An arginine projects from a helix of this DinB-like domain-containing protein from Planctomycetota, bringing positive charge to a site it shares with histidines, aromatic rings and other charged side chains. The binder set against that site is a 63-residue minibinder. All structures and effects described here are computed, with each predicted complex judged at its interface, and none has been measured.

Target sequence: MAGMSTYTAQIAAYEAGAAILQHAVSGLSSEQLNARVAPGMWSIQEVMVHLLDSDLASTHRMRRIVAEELPLLIAYDEDAFIAKLPACQLDLAGALELFAVNRRFTAQWLRTLSDDAFAREGIHTQRGKVSLLFIVEAYSRHVDHHMKFVDGKRAALLGR

Starting binder sequence: MTEEERRKAIKDDIKDYLKKMGGFDAPFPLVTEEEAEVLKEEEPDEYDVIKKNGQWRARPKKQ

The two are predicted to dock like this:
């Protein structure tokens, strides 16, 4: 099987997240998407924008890990992003499209890499040393984890 | 699946997630109520678990 990466399964799991967000918002009005069920609880729209922001940061980190030697990967504060960058006025459809395209492009790019690339590392300002493979696996889990909370919000909003 | 098997699966899943994402960009990740309960009951020496603004959060304790 010439040219097949050892990490084909991990890349496929990562790419599978590309479609999940569109299904997660289906059938909900703008008012439902922006509803905060309780004080301090993110709305579904805030979760979607968070997932986009997080993915944009992570895919840039992946590119730097391959292109640079031990790059410094600066943390961001997700609570500050939500507090200072209000999601309620943003184009949700555009955010979901960008998320999906970014995941698809990144998965296609990861498939071009030699296996050695997945062992390359950067230094995260809070976590320390992380490999490309670690980031791929972590962000596969990140979508699935947030969907647990979105599923609960959907049930509450749709099941009344 | 027995209740014990289900709780173990929940515990293993959230521990793996917190190992990957804890201390990354989210200093205190959200967890579900059931995940918080399992960590509090079965891993009290390994995880900080708090409830803030009606939402549960957890992270590995620093060593």
């Amino acid at each position: 099987m010439a040219g097949m990466s050892t990490y084909t399964a991990q890349i496929a799991a990562y790419e599978a997240g590309a479609a999940i967000l569109q299904h997660a918002v289906s059938g909900l009005s703008s008012e439902q998407l922006n509803a905060r069920v309780a004080p301090g609880m993110w709305s579904i729209q805030e979760v979607m924008v968070h997932l986009l922001d997080s993915d944009l940061a992570s895919t840039h980190r992946m590119r730097r890990i391959v292109a640079e030697e031990l790059p410094l990967l600066i943390a961001y504060d997700e609570d500050a992003f939500i507090a200072k960058l209000p999601a309620c006025q943003l184009d949700l459809a555009g955010a979901l499209e960008l998320f999906a395209v970014n995941r698809r492009f990144t998965a296609q790019w990861l498939r071009t890499l030699s296996d050695d690339a997945f062992a390359r590392e950067g230094i995260h300002t809070q976590r320390g040393k992380v490999s490309l493979l670690f980031i791929v696996e972590a962000y596969s889990r990140h979508v699935d984890h947030h969907m647990k909370f979105v599923d609960g919000k959907r049930a509450a909003l749709l099941g009344r | 699946m027995t209740e014990e098997e289900r709780r173990k699966a929940i515990k293993d899943d959230i521990k793996d997630y917190l190992k990957k994402m804890g201390g990354f960009d989210a200093p205190f990740p959200l967890v579900t109520e059931e995940e918080a309960e399992v960590l509090k009951e079965e891993e009290p020496d390994e995880y900080d678990v708090i409830k803030k603004n009606g939402q549960w959060r957890a992270r590995p304790k620093k060593q």

In the starting model, the binder's first helix lies against the target helix bearing R141, H142 and H145. The binder loop that follows reaches toward the target's R61, Y76 and H124, then passes its F149. Each trial makes substitutions in the parent, meaning the best binder so far, and is compared with it.

Trial 1 combines D25R, N53Q and R57K. The binder's loop residue D25 forms a salt bridge with the target's R61 and hydrogen bonds to H124 and the backbone of Y76. The binder's N53 only grazes the target's P39 and G40, as its R57 does D79. The variant ranks far lower and is dropped. R25 finds other target partners, including E78, H50, Y139 and H142, but loses R61 and H124. Reversing the charge beside an arginine is the likeliest cause, though the other substitutions may contribute.

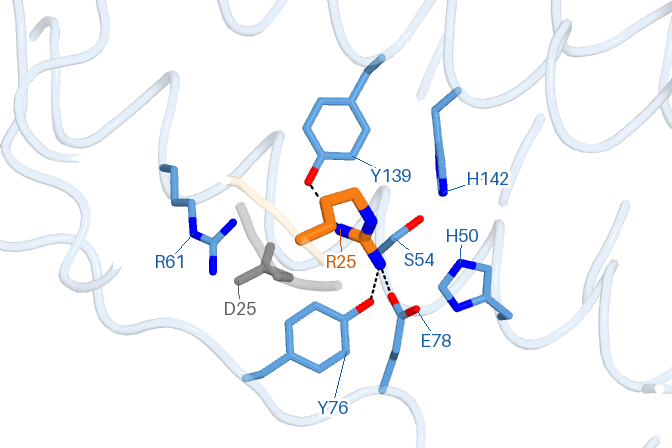
D25R, with the old side chain in gray, the new one in orange and target residues, including R61, Y76 and E78, in blue. Each close-up shows one of several predicted models, with close polar atoms joined by dashes; the text goes by what most predictions agree on, which may be fewer bonds.

Trial 2 makes L30E, farther along the loop, where the leucine rests on the target's F149 and hydrogen bonds through its backbone to H145. Predicted affinity increases, and this design becomes the parent. E30 keeps both interactions, while elsewhere the binder's F24 gains the target's I135 and a few contacts with R127 and Y76 disappear. These changes offer no clear explanation for the gain.

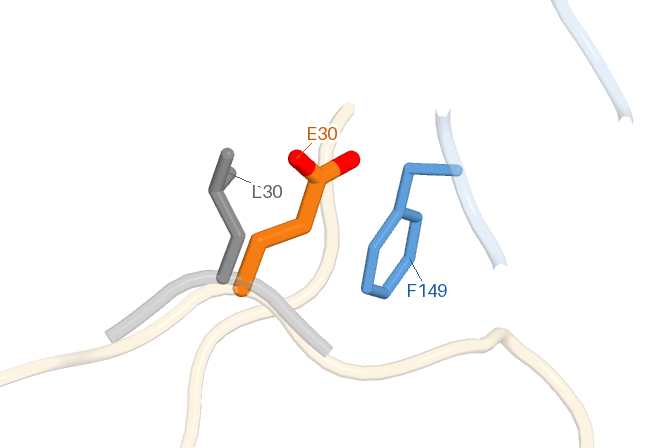
L30E beside the target's F149.

Trial 3 brings together D16E, K20Y and P29V. In the binder's first helix, D16 pairs with the target's R141 and K20 lies against E137 and A138, while P29 in the loop brushes H145. The design ranks higher, and all three are carried forward. E16 preserves the salt bridge, and V29 has no lasting target contact. Y20 spreads over the target's F134, E137, A138 and R141, hydrogen bonding to E137 and, through its backbone, to R127. A ring that covers more surface and removes a positive charge near R141 plausibly helps, but its share is not isolated.

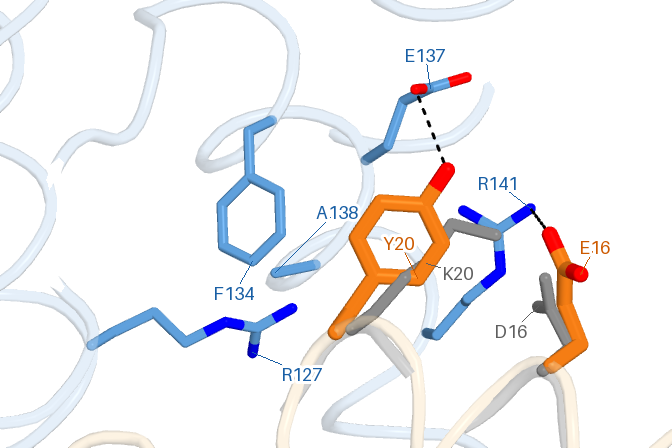
K20Y and D16E with the target's R127, F134, E137, A138 and R141.

Trial 4 tests M21Y, A26H and E30V. The binder's M21 sits against the target's A138 and H142, its A26 touches E78, and its E30 contacts H145 and F149. Together they are expected to hurt badly, and the parent stays. The model cannot place this binder with confidence, so there are no new contacts to interpret and no way to assign blame.

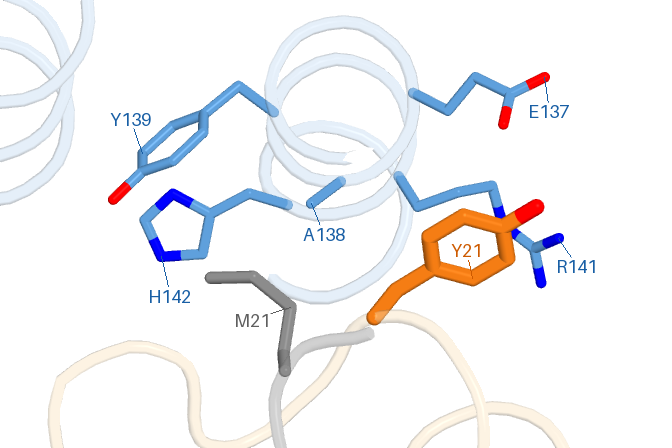
M21Y near the target's A138, Y139 and H142.

Trial 5 makes Q55I in the binder's second strand, where the glutamine leans on the target's M41. Predicted affinity is essentially unchanged, so Q55 is retained. Isoleucine leans on the same methionine, which suggests that a more hydrophobic side chain has little to add here.

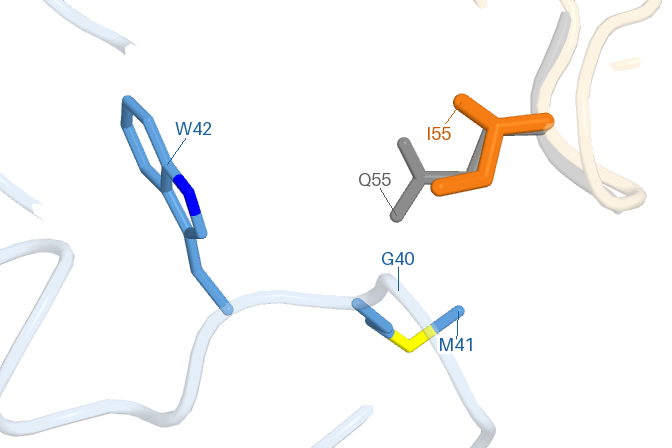
Q55I with the target's G40, M41 and W42.

Trial 6 combines I14V, D25N and A26E. The binder's helical I14 hardly reaches the target's H145, D25 holds R61, Y76 and H124, and A26 touches E78. Predicted affinity decreases sharply, and none is kept. V14 has no persistent target contact. N25 gives up R61 and H124 for hydrogen bonds to the target's S54, E78 and Y139. E26 bonds to the target's backbone but brings its negative charge close to D77 and D79. The lost salt bridge, that repulsion and the smaller residue at position 14 could each be costly.

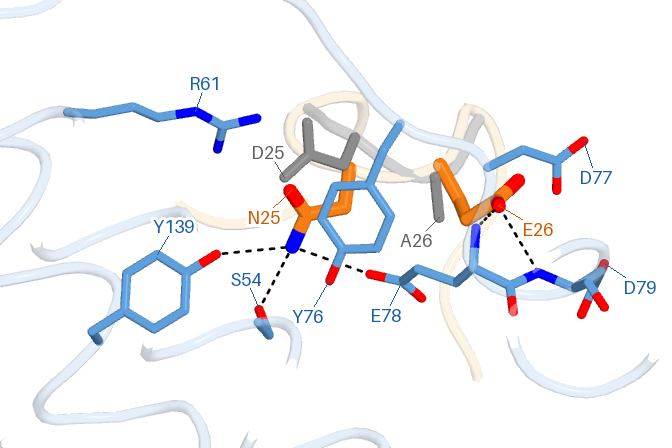
D25N and A26E with the target's R61, Y76, D77, E78 and D79.

Trial 7 introduces M21W, F24L and R57K. The binder's M21 contacts the target's A138 and H142, its loop residue F24 nestles among H124, R127, F134 and Y139, and its R57 skims D79. The variant ranks about level with the parent, which stays. W21 adds the target's Y139 and a hydrogen bond to the backbone of A138, whereas L24 keeps only H124 and K57 has no regular partner. A gain from the larger residue may offset a loss from the smaller one, or neither may matter much.

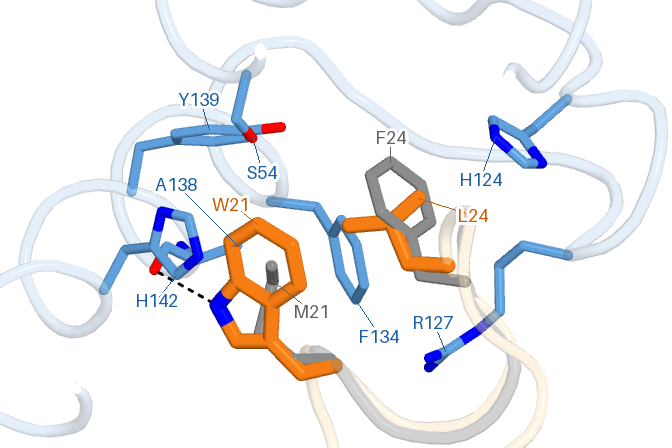
F24L and M21W with the target's H124, R127, F134, A138, Y139 and H142.

Trial 8 makes Y20V, M21T and V31F. The binder's Y20 and M21 together cover the target helix from F134 to H142, while V31 in the loop barely meets F149. This set ranks much lower and is discarded. V20 scarcely reaches the target and T21 touches only A138, although F31 picks up H145. Short, beta-branched side chains probably leave this surface poorly covered, and they also tend to be less favorable in a helix.

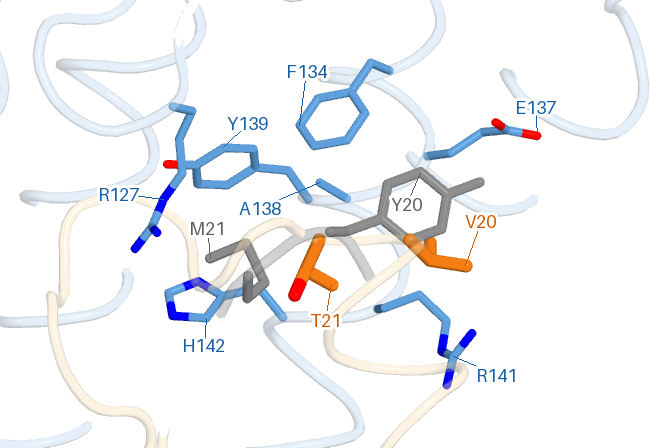
Y20V and M21T with the target's F134, E137, A138, R141 and H142.

Trial 9 makes F24Y, adding a hydroxyl to the binder ring that contacts the target's H124, R127, F134 and Y139. The substitution is expected to make little difference and is not adopted. Y24 hydrogen bonds to the target's R61 but no longer rests on Y139. A new hydrogen bond need not be a net gain, since polar groups must shed water to form one.

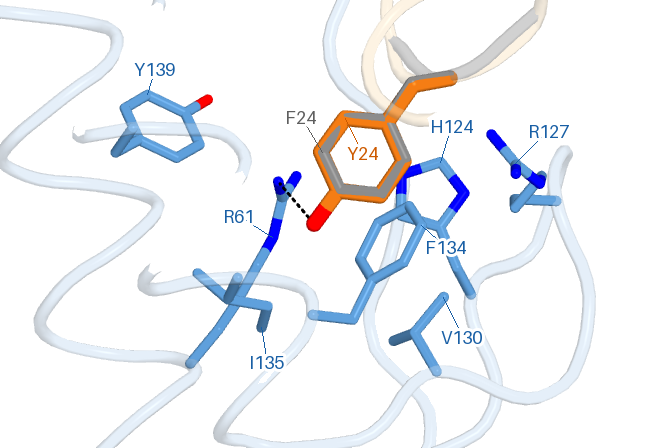
F24Y with the target's R61, H124, R127, F134 and Y139.

Trial 10 combines M21Y, F24L and E30P. In the parent, M21 meets the target's A138 and H142, F24 lies among H124, R127, F134 and Y139, and E30 contacts H145 and F149. Predicted affinity decreases, so the parent is retained. P30 keeps the glutamate's contacts, and L24 loses F134. Y21 leaves the target's A138, touches Y139 and hydrogen bonds to E78 and H142, while the binder's Y20 loses its bond to E137. Both trials containing M21Y rank lower, hinting that its hydroxyl fits poorly, but neither tests it alone.

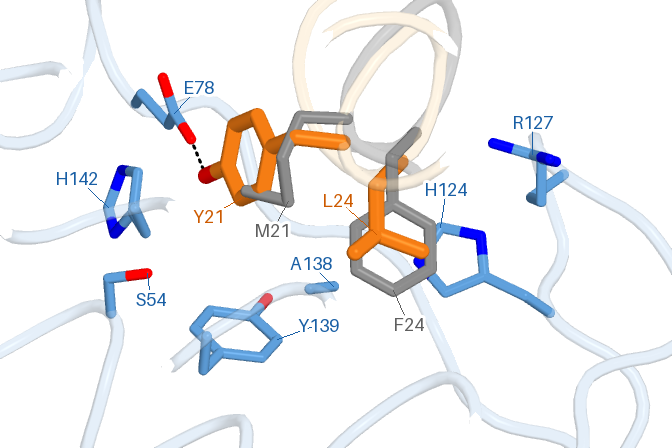
F24L and M21Y with the target's E78, H124, R127, A138, Y139 and H142.

Trial 11 makes I14N, at a position in the binder's first helix that has only glancing contact with the target's H145. It ranks far below the parent and is rejected. N14 makes no steady contact with the target, and so small a change at the interface does not account for the drop. The isoleucine may support the binder's own fold, which would also make I14V a suspect in trial 6.

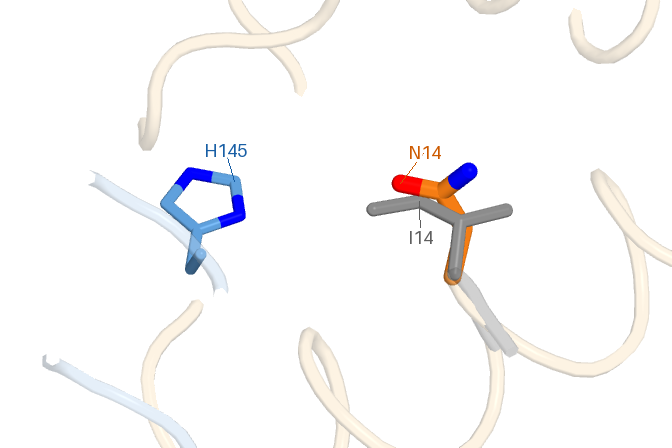
I14N near the target's H145.

Trial 12 makes V29I, at a binder loop position with no consistent target partner. The ranking hardly moves, and V29 stays. I29 reaches the target's H145, but the binder's M21 loses A138 and its A26 loses E78. The added methylene seems to redistribute contact without improving the overall fit.

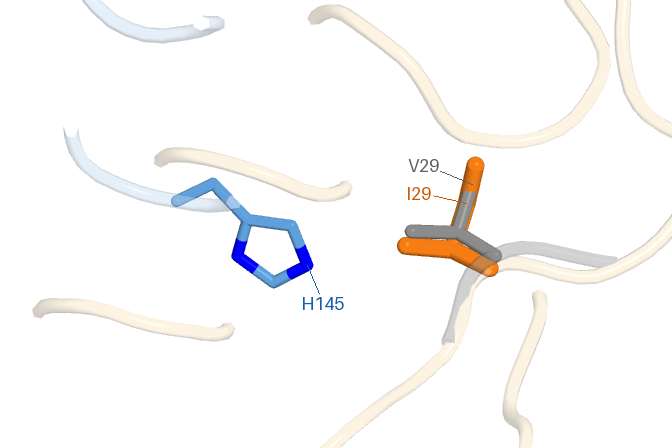
V29I beside the target's H145.

Trial 13 makes D25M, replacing the binder's link to the target's R61, Y76 and H124. This is expected to hurt greatly, and the aspartate remains. M25 lies against the target's Y139 and H142 and makes none of the original interactions. New backbone hydrogen bonds from the binder's G23 and F24 evidently do not compensate. Because this substitution comes alone, it supports the inference that losing the carboxylate also contributed in trials 1 and 6.

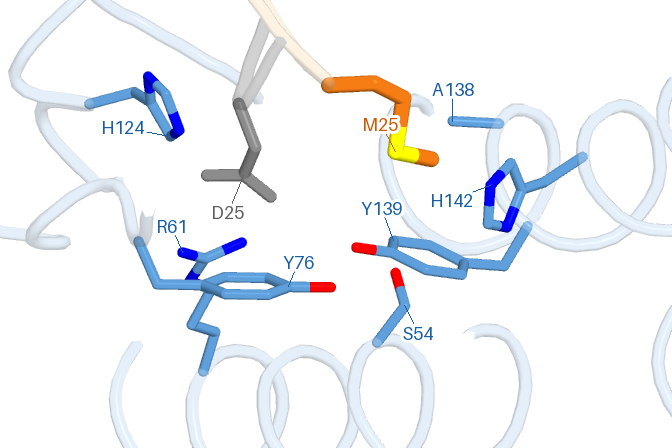
D25M with the target's R61, Y76, H124, Y139 and H142.

Trial 14 tests K19Q, V29T and E30M. The binder's K19 hydrogen bonds through its backbone to the target's R127, V29 has no regular contact, and E30 meets H145 and F149. Predicted affinity holds about steady, leaving the parent in place. Q19 and M30 preserve the backbone bonds, M30 keeps F149 and adds the target's W42, and T29 grazes H145. Backbone interactions can survive a change of side chain, which may explain this tolerance.

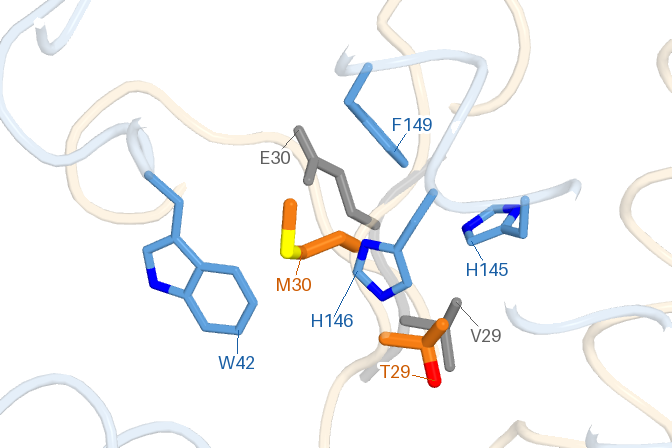
E30M and V29T with the target's W42, H145 and F149.

Trial 15 introduces K19Y, M21F and F28W. The binder's K19 offers its backbone to the target's R127, M21 lies on A138 and H142, and F28 in the loop makes no sustained target contact. Predicted affinity increases, and the new parent carries all three. Y19 keeps the bond to R127 and adds packing against the target's F134. F21 covers A138, Y139 and H142, without the hydroxyl that Y21 brought. W28 still has no steady partner. Broader aromatic packing from the helix is a reasonable explanation, though no one substitution can be credited.

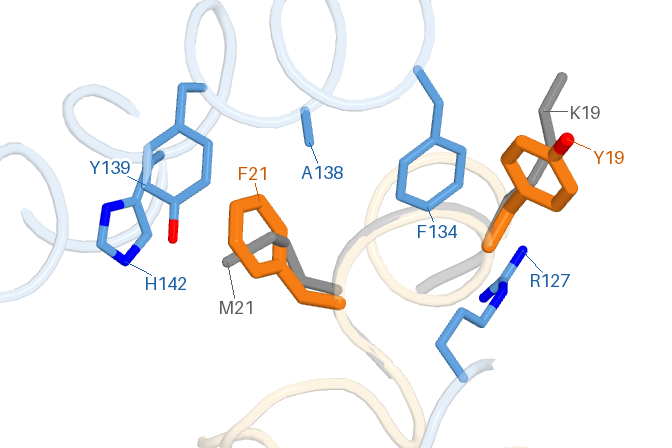
M21F and K19Y with the target's R127, F134, A138, Y139 and H142.

Trial 16 makes D25E, lengthening the binder side chain that engages the target's R61, Y76 and H124 and sits near the like-charged E78. The variant ranks about the same, so D25 is kept. E25 retains the salt bridge and the hydrogen bonds, and also rests against E78. Set beside the arginine, asparagine and methionine variants, this suggests that the carboxylate matters more than its exact reach.

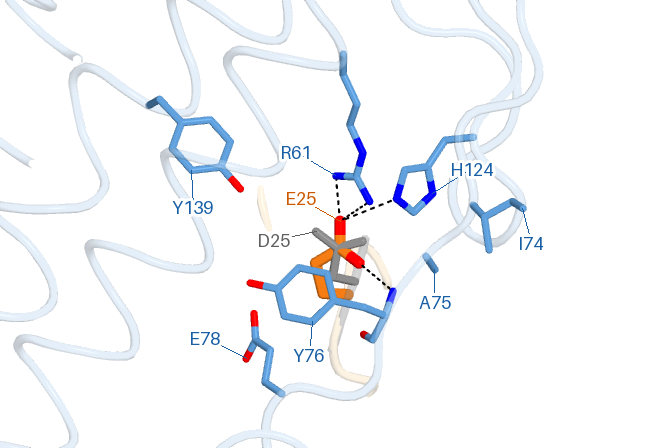
D25E with the target's R61, Y76, E78 and H124.

Trial 17 combines Y19F, F21Q and A26K. The binder's Y19 contacts the target's R127 and F134, F21 covers A138, Y139 and H142, and A26 lies just within reach of E78. The design ranks lower and is set aside. F19 keeps the tyrosine's contacts, and K26 gains a salt bridge to E78. Q21 makes only a hydrogen bond to the backbone of A138, and the binder's Y20 loses its bond to E137. The missing ring at position 21 probably costs more than the new charge pair returns.

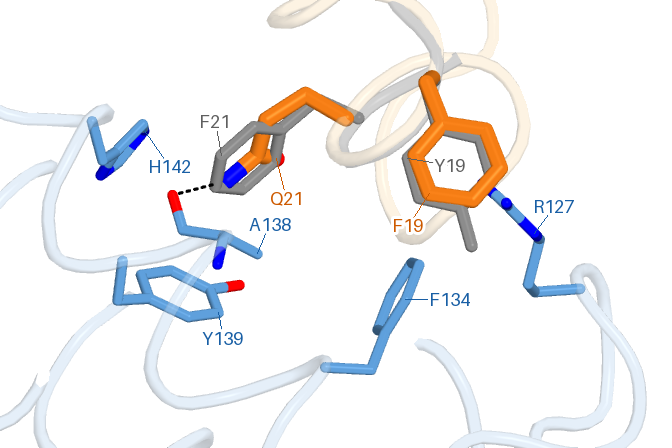
F21Q and Y19F with the target's R127, F134, A138, Y139 and H142.

Trial 18 makes E16M, where the binder's glutamate both lies along the target's R141 and forms a salt bridge with it. Predicted affinity shows no real change, and E16 stays. M16 keeps the packing without the charge, so this salt bridge appears dispensable as long as a long side chain covers the arginine.

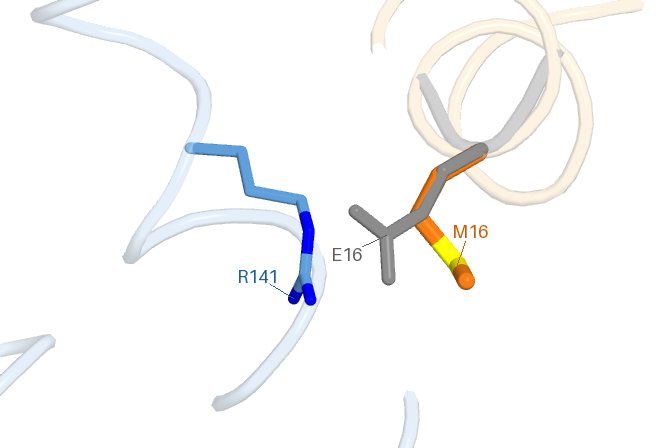
E16M beside the target's R141.

The best design overall is the one from trial 15, which carries D16E, K19Y, K20Y, M21F, F28W, P29V and L30E. It ranks far higher than the starting binder, and its interface is predicted with confidence.

Final binder sequence: MTEEERRKAIKDDIKEYLYYFGGFDAPWVEVTEEEAEVLKEEEPDEYDVIKKNGQWRARPKKQ

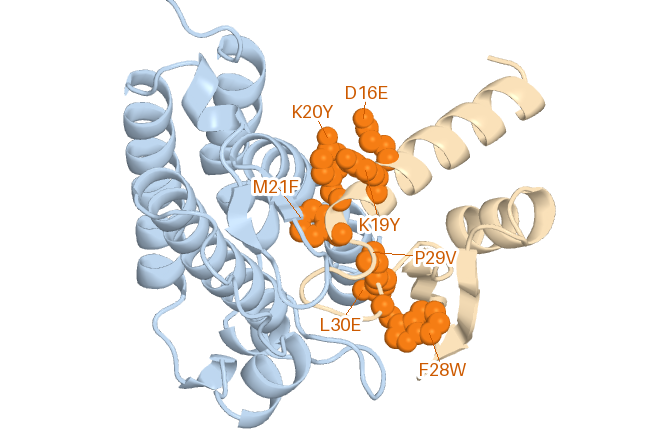
The final complex, with the target in pale blue, the binder in pale orange and side chains that differ from the start as orange spheres.

Against this target, the predictions most clearly favor an acidic side chain at binder position 25, either aspartate or glutamate, to meet the target's R61, H124 and Y76 backbone. They also favor aromatic residues along the binder's first helix: Y19 on the target's F134, Y20 across F134, E137, A138 and R141, and F21 on A138, Y139 and H142, although these arrived in combined trials. The binder's Y17, never varied, covers R141, H142 and H145 beside them. Isoleucine is favored at position 14, perhaps for the binder's own structure.

The predictions leave more freedom elsewhere in the binder. Position 24 accepts phenylalanine or tyrosine against the target's H124 and R127, and position 16 accepts glutamate or methionine along R141. At position 30, by F149, glutamate is preferred to leucine and methionine appears tolerable. Positions 29 and 55 respond little to the substitutions tried. The models argue against removing the charge at 25 or putting asparagine at 14, and, less certainly, against shrinking 20, placing a small or polar residue at 21, or adding an acid at 26 beside the target's D77 and D79.